# Fitting a nanobody to a histone deacetylase interacting domain

The target is a histone deacetylase interacting domain-containing protein from Brassicaceae, possibly just one domain of it. The site is mostly helical, with hydrophobic side chains bordered by charged and polar ones.

Target sequence: MDGEGSKPKANIDDAYAYLRTVKDKFHNDHDKYDKFLAIMNNFEARRIDKAHCIIEVRELFKGHQDLISGFNKFLPESLEISCGPT

The binder is a nanobody, numbered sequentially rather than by an antibody scheme.

Starting sequence: EVQLVESGGGLVQPGGSLRLSCAASGVTFLVIESGWFRQAPGKGREFVATHDSLFGLYRTNYADSVKGRFTISRDNAGNSVYLQMNSLRAEDTAVYYCLFEHLIPSSSPDEYDYWGQGTQVTVSS

Co-folded model of the target and the binder:
């Protein structure tokens, strides 16, 4: 049982810090940062559900396992994004 | 362009209730904070309440003077924020302003504050 269910839940300050990390990672790739903000806006406006949001974030951050792992802090255990085979 | 319109103010007796609404139009991208400030005659703007949200996480914050009497809420599907004011007192008399803070993609700065025109609340017997 390797689930994340026993970890303390993320708070909104953790969410702000993660957003800064994403912005810093893509400071030279505005398109990717803008796409991330658009996904979040669609989620907040309920145009997409949490499961769809997770799929879009995984695809957007393909090759950036640190960002995918960091985003898992904001998910229920059953919907956590895989960090790959290792 | 983003515009904020407050409504729901008025004259009420001490102990009464009012519900303020703030509707945003010209929605930009991600809204991470909304809230209420107030200004009594001869005073600066005073914090009342905020609703912070990101990634489905939420936090409300209240000035000590309104805790337990005021409740902030946000329309999950819309661009509206509300302030339920109960057990009103004479010292709550002020013009109430709403605030929205947005992230604007690809532009600097990362965040931009929008303020409404204000709605008058008067608590008097």
């Amino acid at each position: 049982m390797d689930g994340e269910g026993s970890k303390p839940k993320a708070n909104i300050d953790d969410a702000y810090a993660y957003l800064r990390t994403v912005k810093d990672k893509f400071h030279n790739d505005h398109d990717k940062y803008d796409k991330f903000l658009a996904i979040m806006n669609n989620f907040e406006a309920r145009r997409i559900d949490k499961a769809h949001c997770i799929i879009e974030v995984r695809e957007l951050f393909k090759g950036h396992q640190d960002l995918i792992s960091g985003f898992n802090k904001f998910l229920p255990e059953s919907l956590e994004i895989s960090c790959g085979p290792t | 362009e983003v515009q904020l319109v407050e409504s729901g103010g008025g004259l009420v007796q001490p102990g009464g209730s009012l519900r303020l609404s703030c509707a945003a139009s010209g929605v930009t991208f991600l809204v991470i904070e909304s809230g209420w400030f107030r200004q009594a005659p001869g005073k600066g703007r005073e914090f009342v309440a905020t609703h912070d949200s990101l990634f489905g996480l939420y936090r409300t914050n209240y000035a000590d003077s309104v805790k337990g009497r005021f409740t902030i809420s946000r329309d999950n599907a819309g661009n509206s924020v509300y302030l339920q004011m109960n057990s009103l007192r004479a010292e709550d008399t002020a013009v109430y302003y709403c605030l929205f803070e947005h992230l604007i993609p690809s532009s600097s700065p990362d965040e931009y504050d929008y303020w409404g025109q204000g709605t008058q609340v008067t608590v008097s017997s």

All structures and binding changes here are computational predictions, not observations. Each step makes several mutations in the reference, the best binder so far, so no mutation is tested alone.

## Step 1

What's the verdict on Thr28 to Asp, Leu54 to Phe and Leu57 to Asp?

Result: Unfavourable, with weaker predicted binding.

In CDR2, Leu57 lies against target Ala10, Asn11, Ile12 and Phe74, whereas Asp only grazes that edge. Phe54 leaves target Tyr16 for Met40 and Phe74, and neighbouring Phe55 loses target Ala15 and Tyr18. The added ring probably crowds Phe55 out of place. Position 28 still just brushes target Asn41.

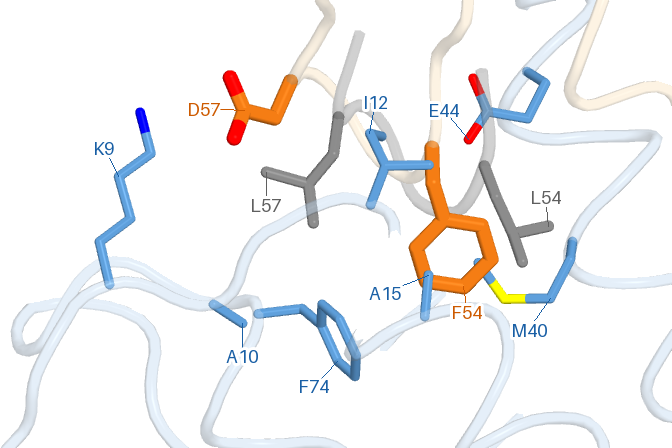
Leu54 to Phe and Leu57 to Asp near target Ile12, Met40 and Phe74, with old side chains gray, new ones orange and target residues blue. Only one of the repeated predictions is pictured each time, with dashes for its possible hydrogen bonds; the description keeps to bonds found in a majority of the models.

## Step 2

Do Asp52 to Glu, Tyr58 to Thr and Ser107 to Gly favour or disfavour binding?

Result: They favour predicted binding, and this variant becomes the reference.

Asp52 hardly reaches the target, but Glu, one carbon longer, rests on target Tyr16 and hydrogen-bonds to it. Binder Ser53 gains a hydrogen bond to target Glu44, while Ile32 loses its backbone bond to Tyr16. Thr58 and Gly107 make only glancing contact, so the extra reach at 52 is a plausible explanation.

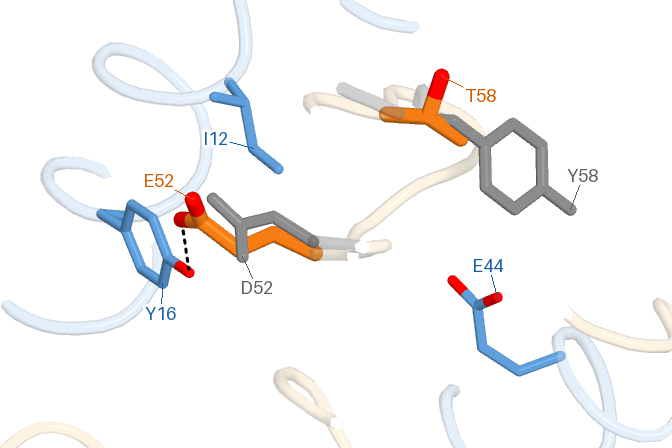
Asp52 to Glu and Tyr58 to Thr beside target Ile12, Tyr16 and Glu44.

## Step 3

Do Thr28 to Asn, Phe29 to Tyr, Glu52 to Pro and Phe55 to Gly hurt binding?

Result: Yes, predicted binding suffers badly, and no reliable pose emerges.

In the reference, Phe55 nestles among target Ala15, Tyr18, Phe36, Met40 and Phe74. Glycine has no side chain to fill that pocket, and proline cannot reproduce Glu52's hydrogen bond. These losses likely matter more than the CDR1 mutations beside target Asn41.

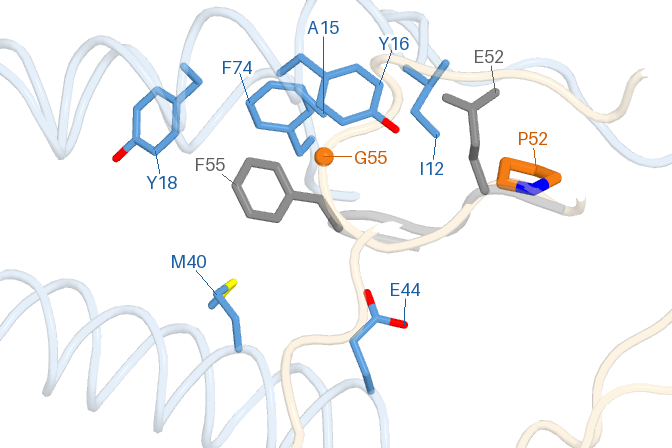
Phe55 to Gly and Glu52 to Pro, laid onto the reference pose near target Tyr16, Tyr18 and Phe74.

## Step 4

With Ser53 to Gly, Leu54 to Tyr and Arg59 to Glu, does the binder hold more tightly than the reference?

Result: No, it is predicted to bind far less tightly, with no dependable pose.

Glycine removes the hydroxyl that bonds to target Glu44. Tyrosine needs more room than Leu54 does against target Ile12, Ala15 and Tyr16. Arg59 forms a salt bridge with target Asp13, which glutamate would be expected to repel. Any of these could contribute.

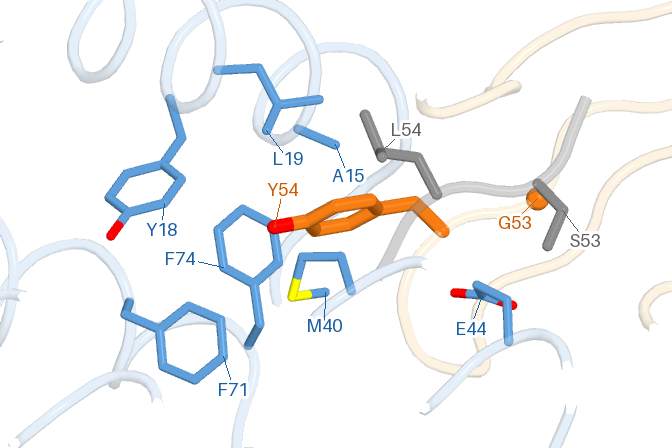
Leu54 to Tyr and Ser53 to Gly, with target Ala15, Leu19 and Glu44.

## Step 5

What's the verdict on Leu30 to Ile, Leu57 to Val and Ile104 to Val?

Result: Unfavourable, as predicted binding weakens.

In CDR1, Ile30 keeps target Met40 and Asn41 but loses Glu44, as does binder Ser53. Val57 gives up target Ala10 and Phe74, and position 104 still only skims target Leu37. Branching close to the backbone may suit position 30 less well than leucine's shape.

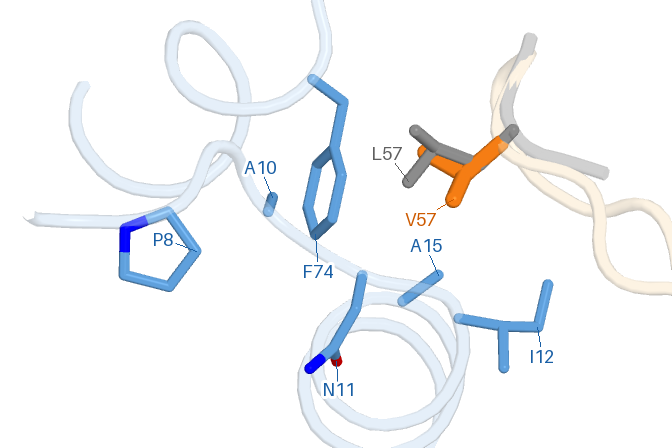
Leu57 to Val near target Ala10, Asn11, Ile12 and Phe74.

## Step 6

Do Ile32 to Leu, Leu54 to Ile, Phe55 to Tyr and Ser106 to Tyr favour or disfavour binding?

Result: They strongly disfavour predicted binding.

Leu32 adds target Leu19, and Ile54 trades target Tyr16 for Leu19. Tyr55 keeps the pocket contacts and adds target Leu19 and Phe71, while Tyr106 reaches target Lys23, His30 and Tyr33. These gains do not explain the decline. One possibility is the cost of burying Tyr55's hydroxyl in hydrophobic surroundings.

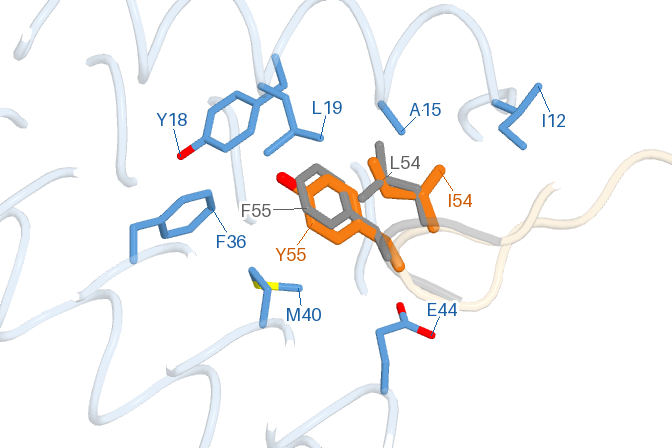
Phe55 to Tyr and Leu54 to Ile among target Ala15, Tyr18, Leu19 and Phe36.

## Step 7

Do Ser53 to Asn and Glu101 to Arg hurt binding?

Result: No, they are predicted to help, and both enter the reference.

Asn53 hydrogen-bonds to target Glu44 just as serine does. Position 101 in CDR3 has no lasting target contact before or after, and binder Ile32 eases off target Tyr16. The contacts leave this improvement unexplained.

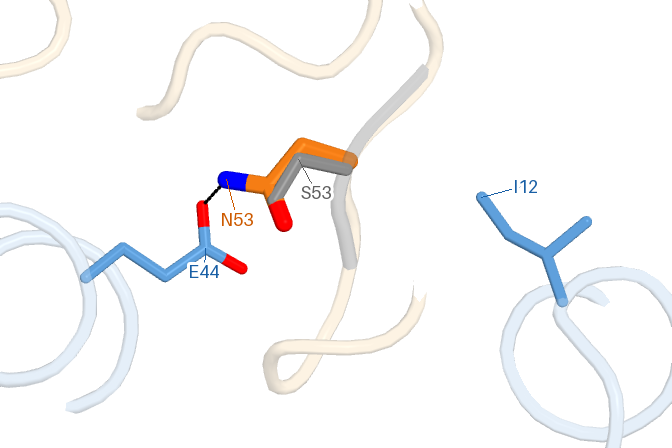
Ser53 to Asn with target Ile12 and Glu44.

## Step 8

Does the variant with Phe29 to His and Leu57 to Ala bind more tightly than the reference?

Result: No, about as tightly in the prediction, so the reference stays.

Either side chain at 29 only brushes target Asn41. Ala57 keeps target Asn11 and Ile12 but loses Ala10 and Phe74, as valine does in step 5. Those contacts therefore seem dispensable, unless His29 offsets their loss.

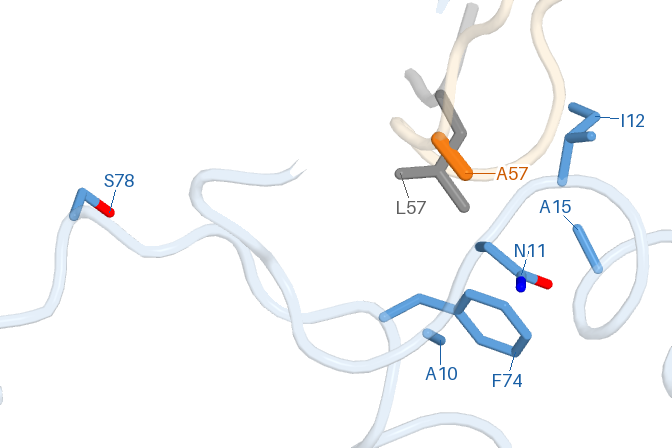
Leu57 to Ala near target Ala10, Asn11, Ile12 and Phe74.

## Step 9

What's the verdict on Phe29 to His, Ser34 to Thr, His102 to Leu and Ser108 to Glu?

Result: Favourable. Predicted binding improves, and this becomes the reference.

Unlike serine, Glu108 engages the target, forming a salt bridge with Lys23. Binder Pro105 gains target Tyr33 and Leu37, although Ser106 loses its bonds to target Asp34 and Asn53 its bond to Glu44. His29 remains marginal, and Thr34 and Leu102 have no stable target contact. The new charge pair and closer CDR3 fit may account for the gain.

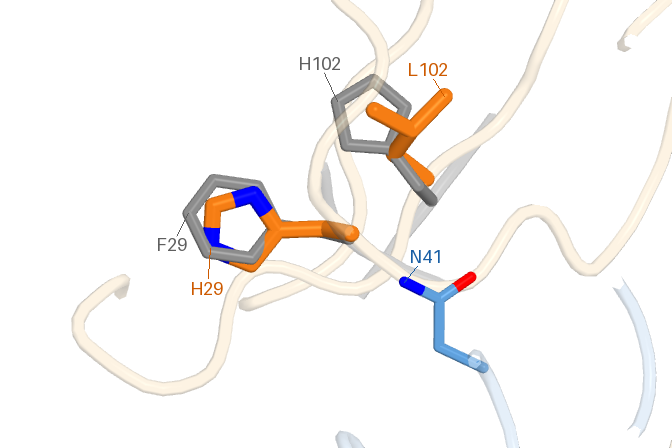
Phe29 to His and His102 to Leu, shown with target Asn41.

## Step 10

Do His29 to Ser, Leu30 to Val, Leu103 to Phe and Ser106 to Thr favour or disfavour binding?

Result: They heavily disfavour predicted binding.

Val30 trades target Asn41 and Glu44 for Leu37, while Ser29 stays peripheral. Phe103 leaves target Leu37 for Arg20, Lys23 and Tyr33, and Thr106 meets target His30. Despite new polar contacts nearby, Glu108 loses target Lys23 and Asp110 loses target Tyr33, suggesting that added bulk unsettles CDR3.

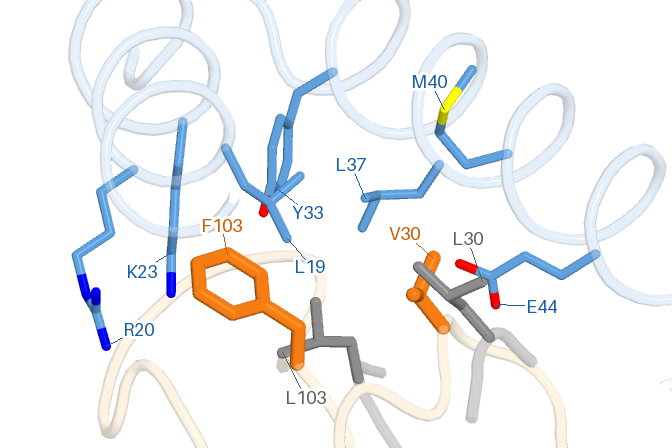
Leu103 to Phe and Leu30 to Val near target Lys23, Tyr33, Leu37 and Met40.

## Step 11

Do Phe55 to Ile, Thr58 to Asp, Pro105 to Trp and Ser106 to Asp hurt binding?

Result: Yes, they hurt predicted binding.

Ile55 gains target Phe71 but misses Tyr18 and Phe36, so it probably fills the pocket less well than a ring. Trp105 exchanges target Asp34 and Leu37 for Lys23 and His30, and Asp110 again loses target Tyr33. Neither new aspartate finds a firm partner.

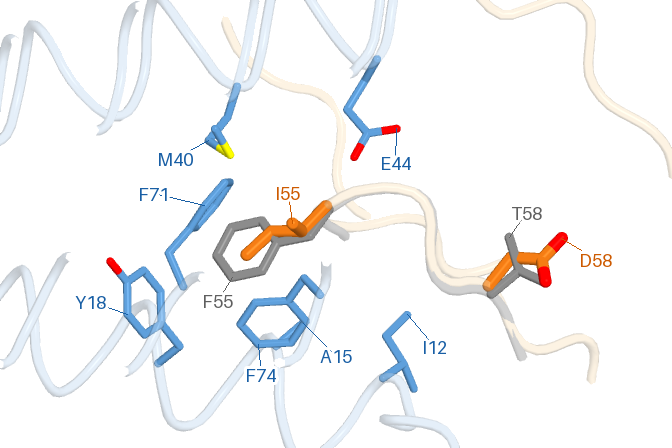
Phe55 to Ile and Thr58 to Asp, with target Ile12, Tyr18 and Phe74.

## Step 12

Do Thr28 to His, Ile32 to Phe, Glu52 to Phe and Leu54 to Phe give tighter binding than the reference?

Result: No, predicted binding is much weaker.

Phe32 and Phe52 both lean on target Tyr16, but Glu52's hydrogen bond is gone. His28 remains marginal. The pose shifts as Phe54 reaches target Phe36, Met40 and Phe74, while Phe55 loses Ala15, Tyr18 and Phe36. As in step 1, the adjacent rings appear to compete for one pocket.

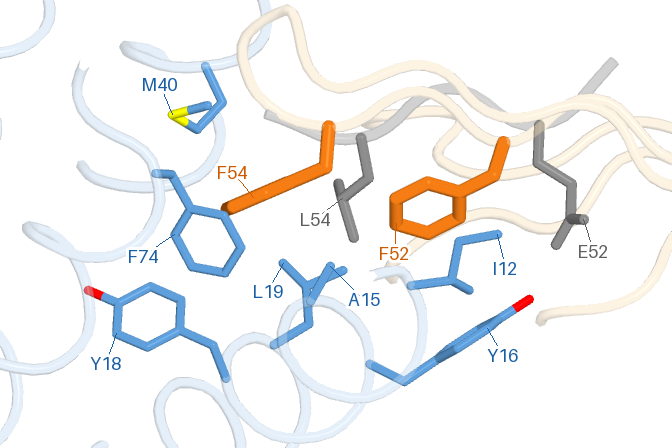
Leu54 to Phe and Glu52 to Phe near target Tyr16, Met40 and Phe74.

## Step 13

What's the verdict on Leu30 to Ile, Glu52 to His, Leu54 to Ser and Ser106 to Arg?

Result: Very unfavourable, with much weaker predicted binding.

Small, polar Ser54 keeps only target Tyr16, probably leaving a hydrophobic patch poorly covered. His52 loses target Tyr16, and Ile30 again loses Glu44. Arg106 touches target His30, while the Glu108 bridge to Lys23 and the Asp110 bond to Tyr33 disappear.

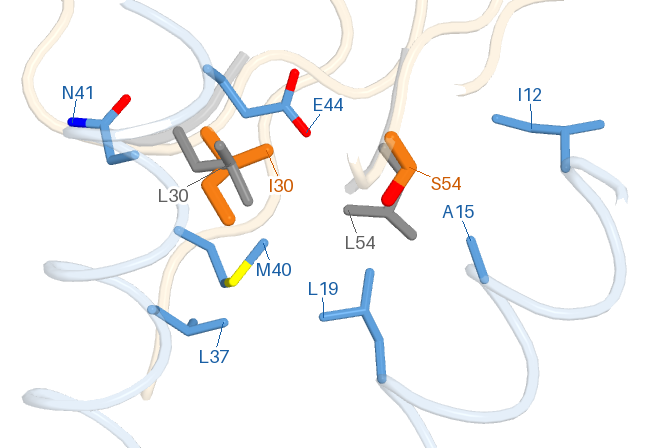
Leu54 to Ser and Leu30 to Ile near target Ile12, Leu19 and Glu44.

## Step 14

Do Leu54 to Gln, Phe55 to Ile, Thr58 to Phe and Asp110 to Met favour or disfavour binding?

Result: They sharply disfavour predicted binding.

Gln54 bonds to target Tyr16's backbone but loses Ala15, Ile55 again misses Tyr18 and Phe36, and Phe58 only grazes Ile12. Met110 lies along target Tyr16, Leu19, Arg20 and Lys23, but cannot replace aspartate's bonds to Lys23 and Tyr33. Glu108's salt bridge goes too, so both pocket fit and charge pairing likely suffer.

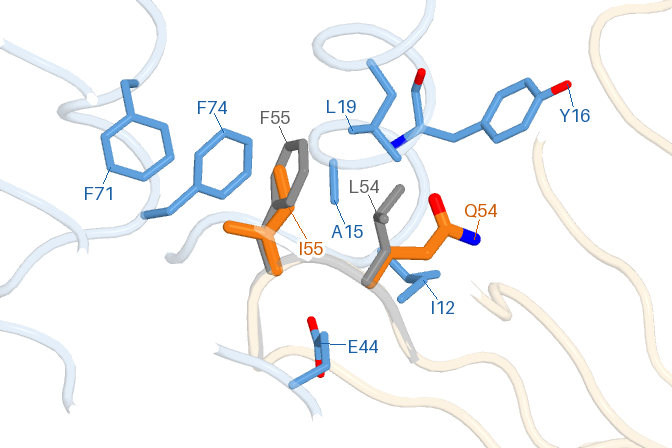
Phe55 to Ile and Leu54 to Gln beside target Ala15, Tyr16 and Phe74.

## Step 15

Do Glu52 to Arg, Asn53 to Ser and Leu57 to Ile hurt binding?

Result: Yes, predicted binding weakens.

Arg52 swaps the hydrogen bond to target Tyr16 for a salt bridge with Asp13. Ser53 bonds to target Glu44, and Ile57 keeps leucine's contacts, though Leu54 loses target Ile12. The contacts give no clear cause, but Arg52 may compete with binder Arg59 for Asp13.

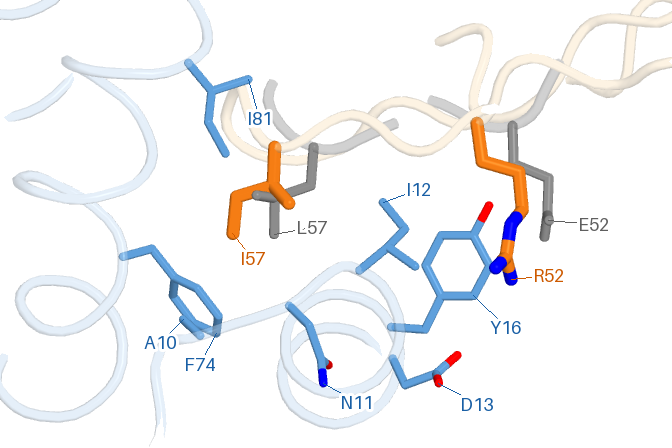
Leu57 to Ile and Glu52 to Arg near target Ile12, Asp13 and Tyr16.

## Step 16

With Phe55 to Tyr and Leu57 to Pro, does the binder hold more tightly than the reference?

Result: No, far less tightly by prediction, and no trustworthy pose is found.

Tyrosine brings a hydroxyl to Phe55's hydrophobic pocket, yet it still allows a pose in step 6. Proline, replacing the leucine beside target Asn11 and Ile12, may add to the damage by constraining the CDR2 backbone.

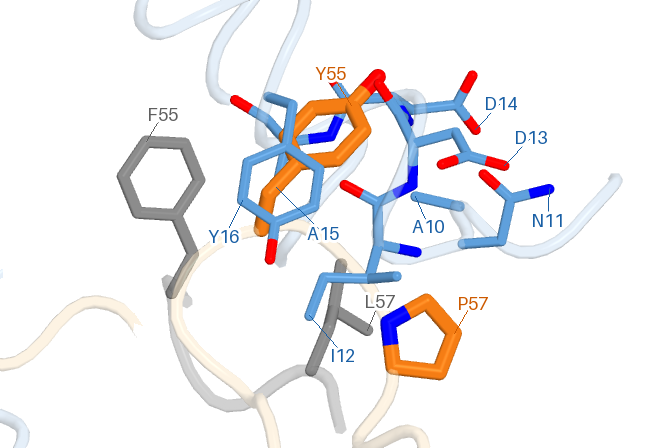
Phe55 to Tyr and Leu57 to Pro, laid onto the reference pose near target Asn11, Ile12 and Ala15.

## What this target wants from a binder

The best design is the step 9 variant, which also carries the mutations of steps 2 and 7. It is predicted to bind far better than the start, with a confidently modelled interface.

Final sequence: EVQLVESGGGLVQPGGSLRLSCAASGVTHLVIETGWFRQAPGKGREFVATHENLFGLTRTNYADSVKGRFTISRDNAGNSVYLQMNSLRAEDTAVYYCLFRLLIPSGEPDEYDYWGQGTQVTVSS

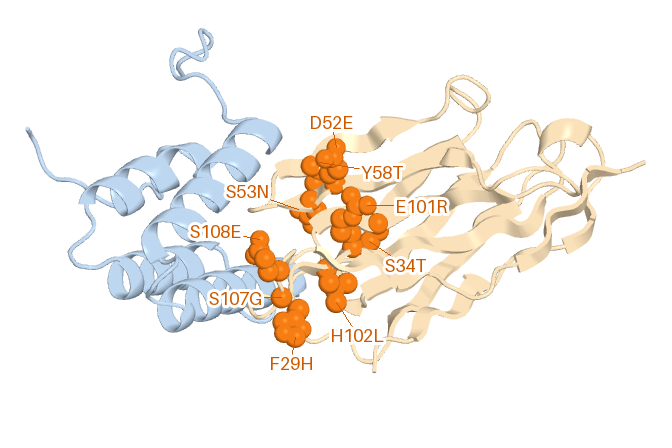
The final complex, with the target pale blue, the binder pale orange and side chains that differ from the start as orange spheres.

The predictions favour a hydrophobic CDR2 core: Phe55 in the pocket lined by target Ala15, Tyr18, Phe36, Met40 and Phe74, with its backbone bonded to Glu44, and Leu54 against target Ile12, Ala15, Tyr16 and Leu19. Binder Leu30, Leu103 and Pro105 cover the adjoining surface. Position 57 appears more forgiving, with alanine tolerated in one variant.

Around this core, they favour matched polar partners: binder Glu52 with target Tyr16, Arg59 with Asp13, and Glu108 and Asp110 with Lys23.

They disfavour variants with rings or polar side chains at 54, replacements for Phe55 or Glu52, isoleucine or valine at 30, proline at 52 or 57, or larger residues at 106. Because mutations come in groups, each preference is an inference, but extra contacts alone do not ensure better predicted binding.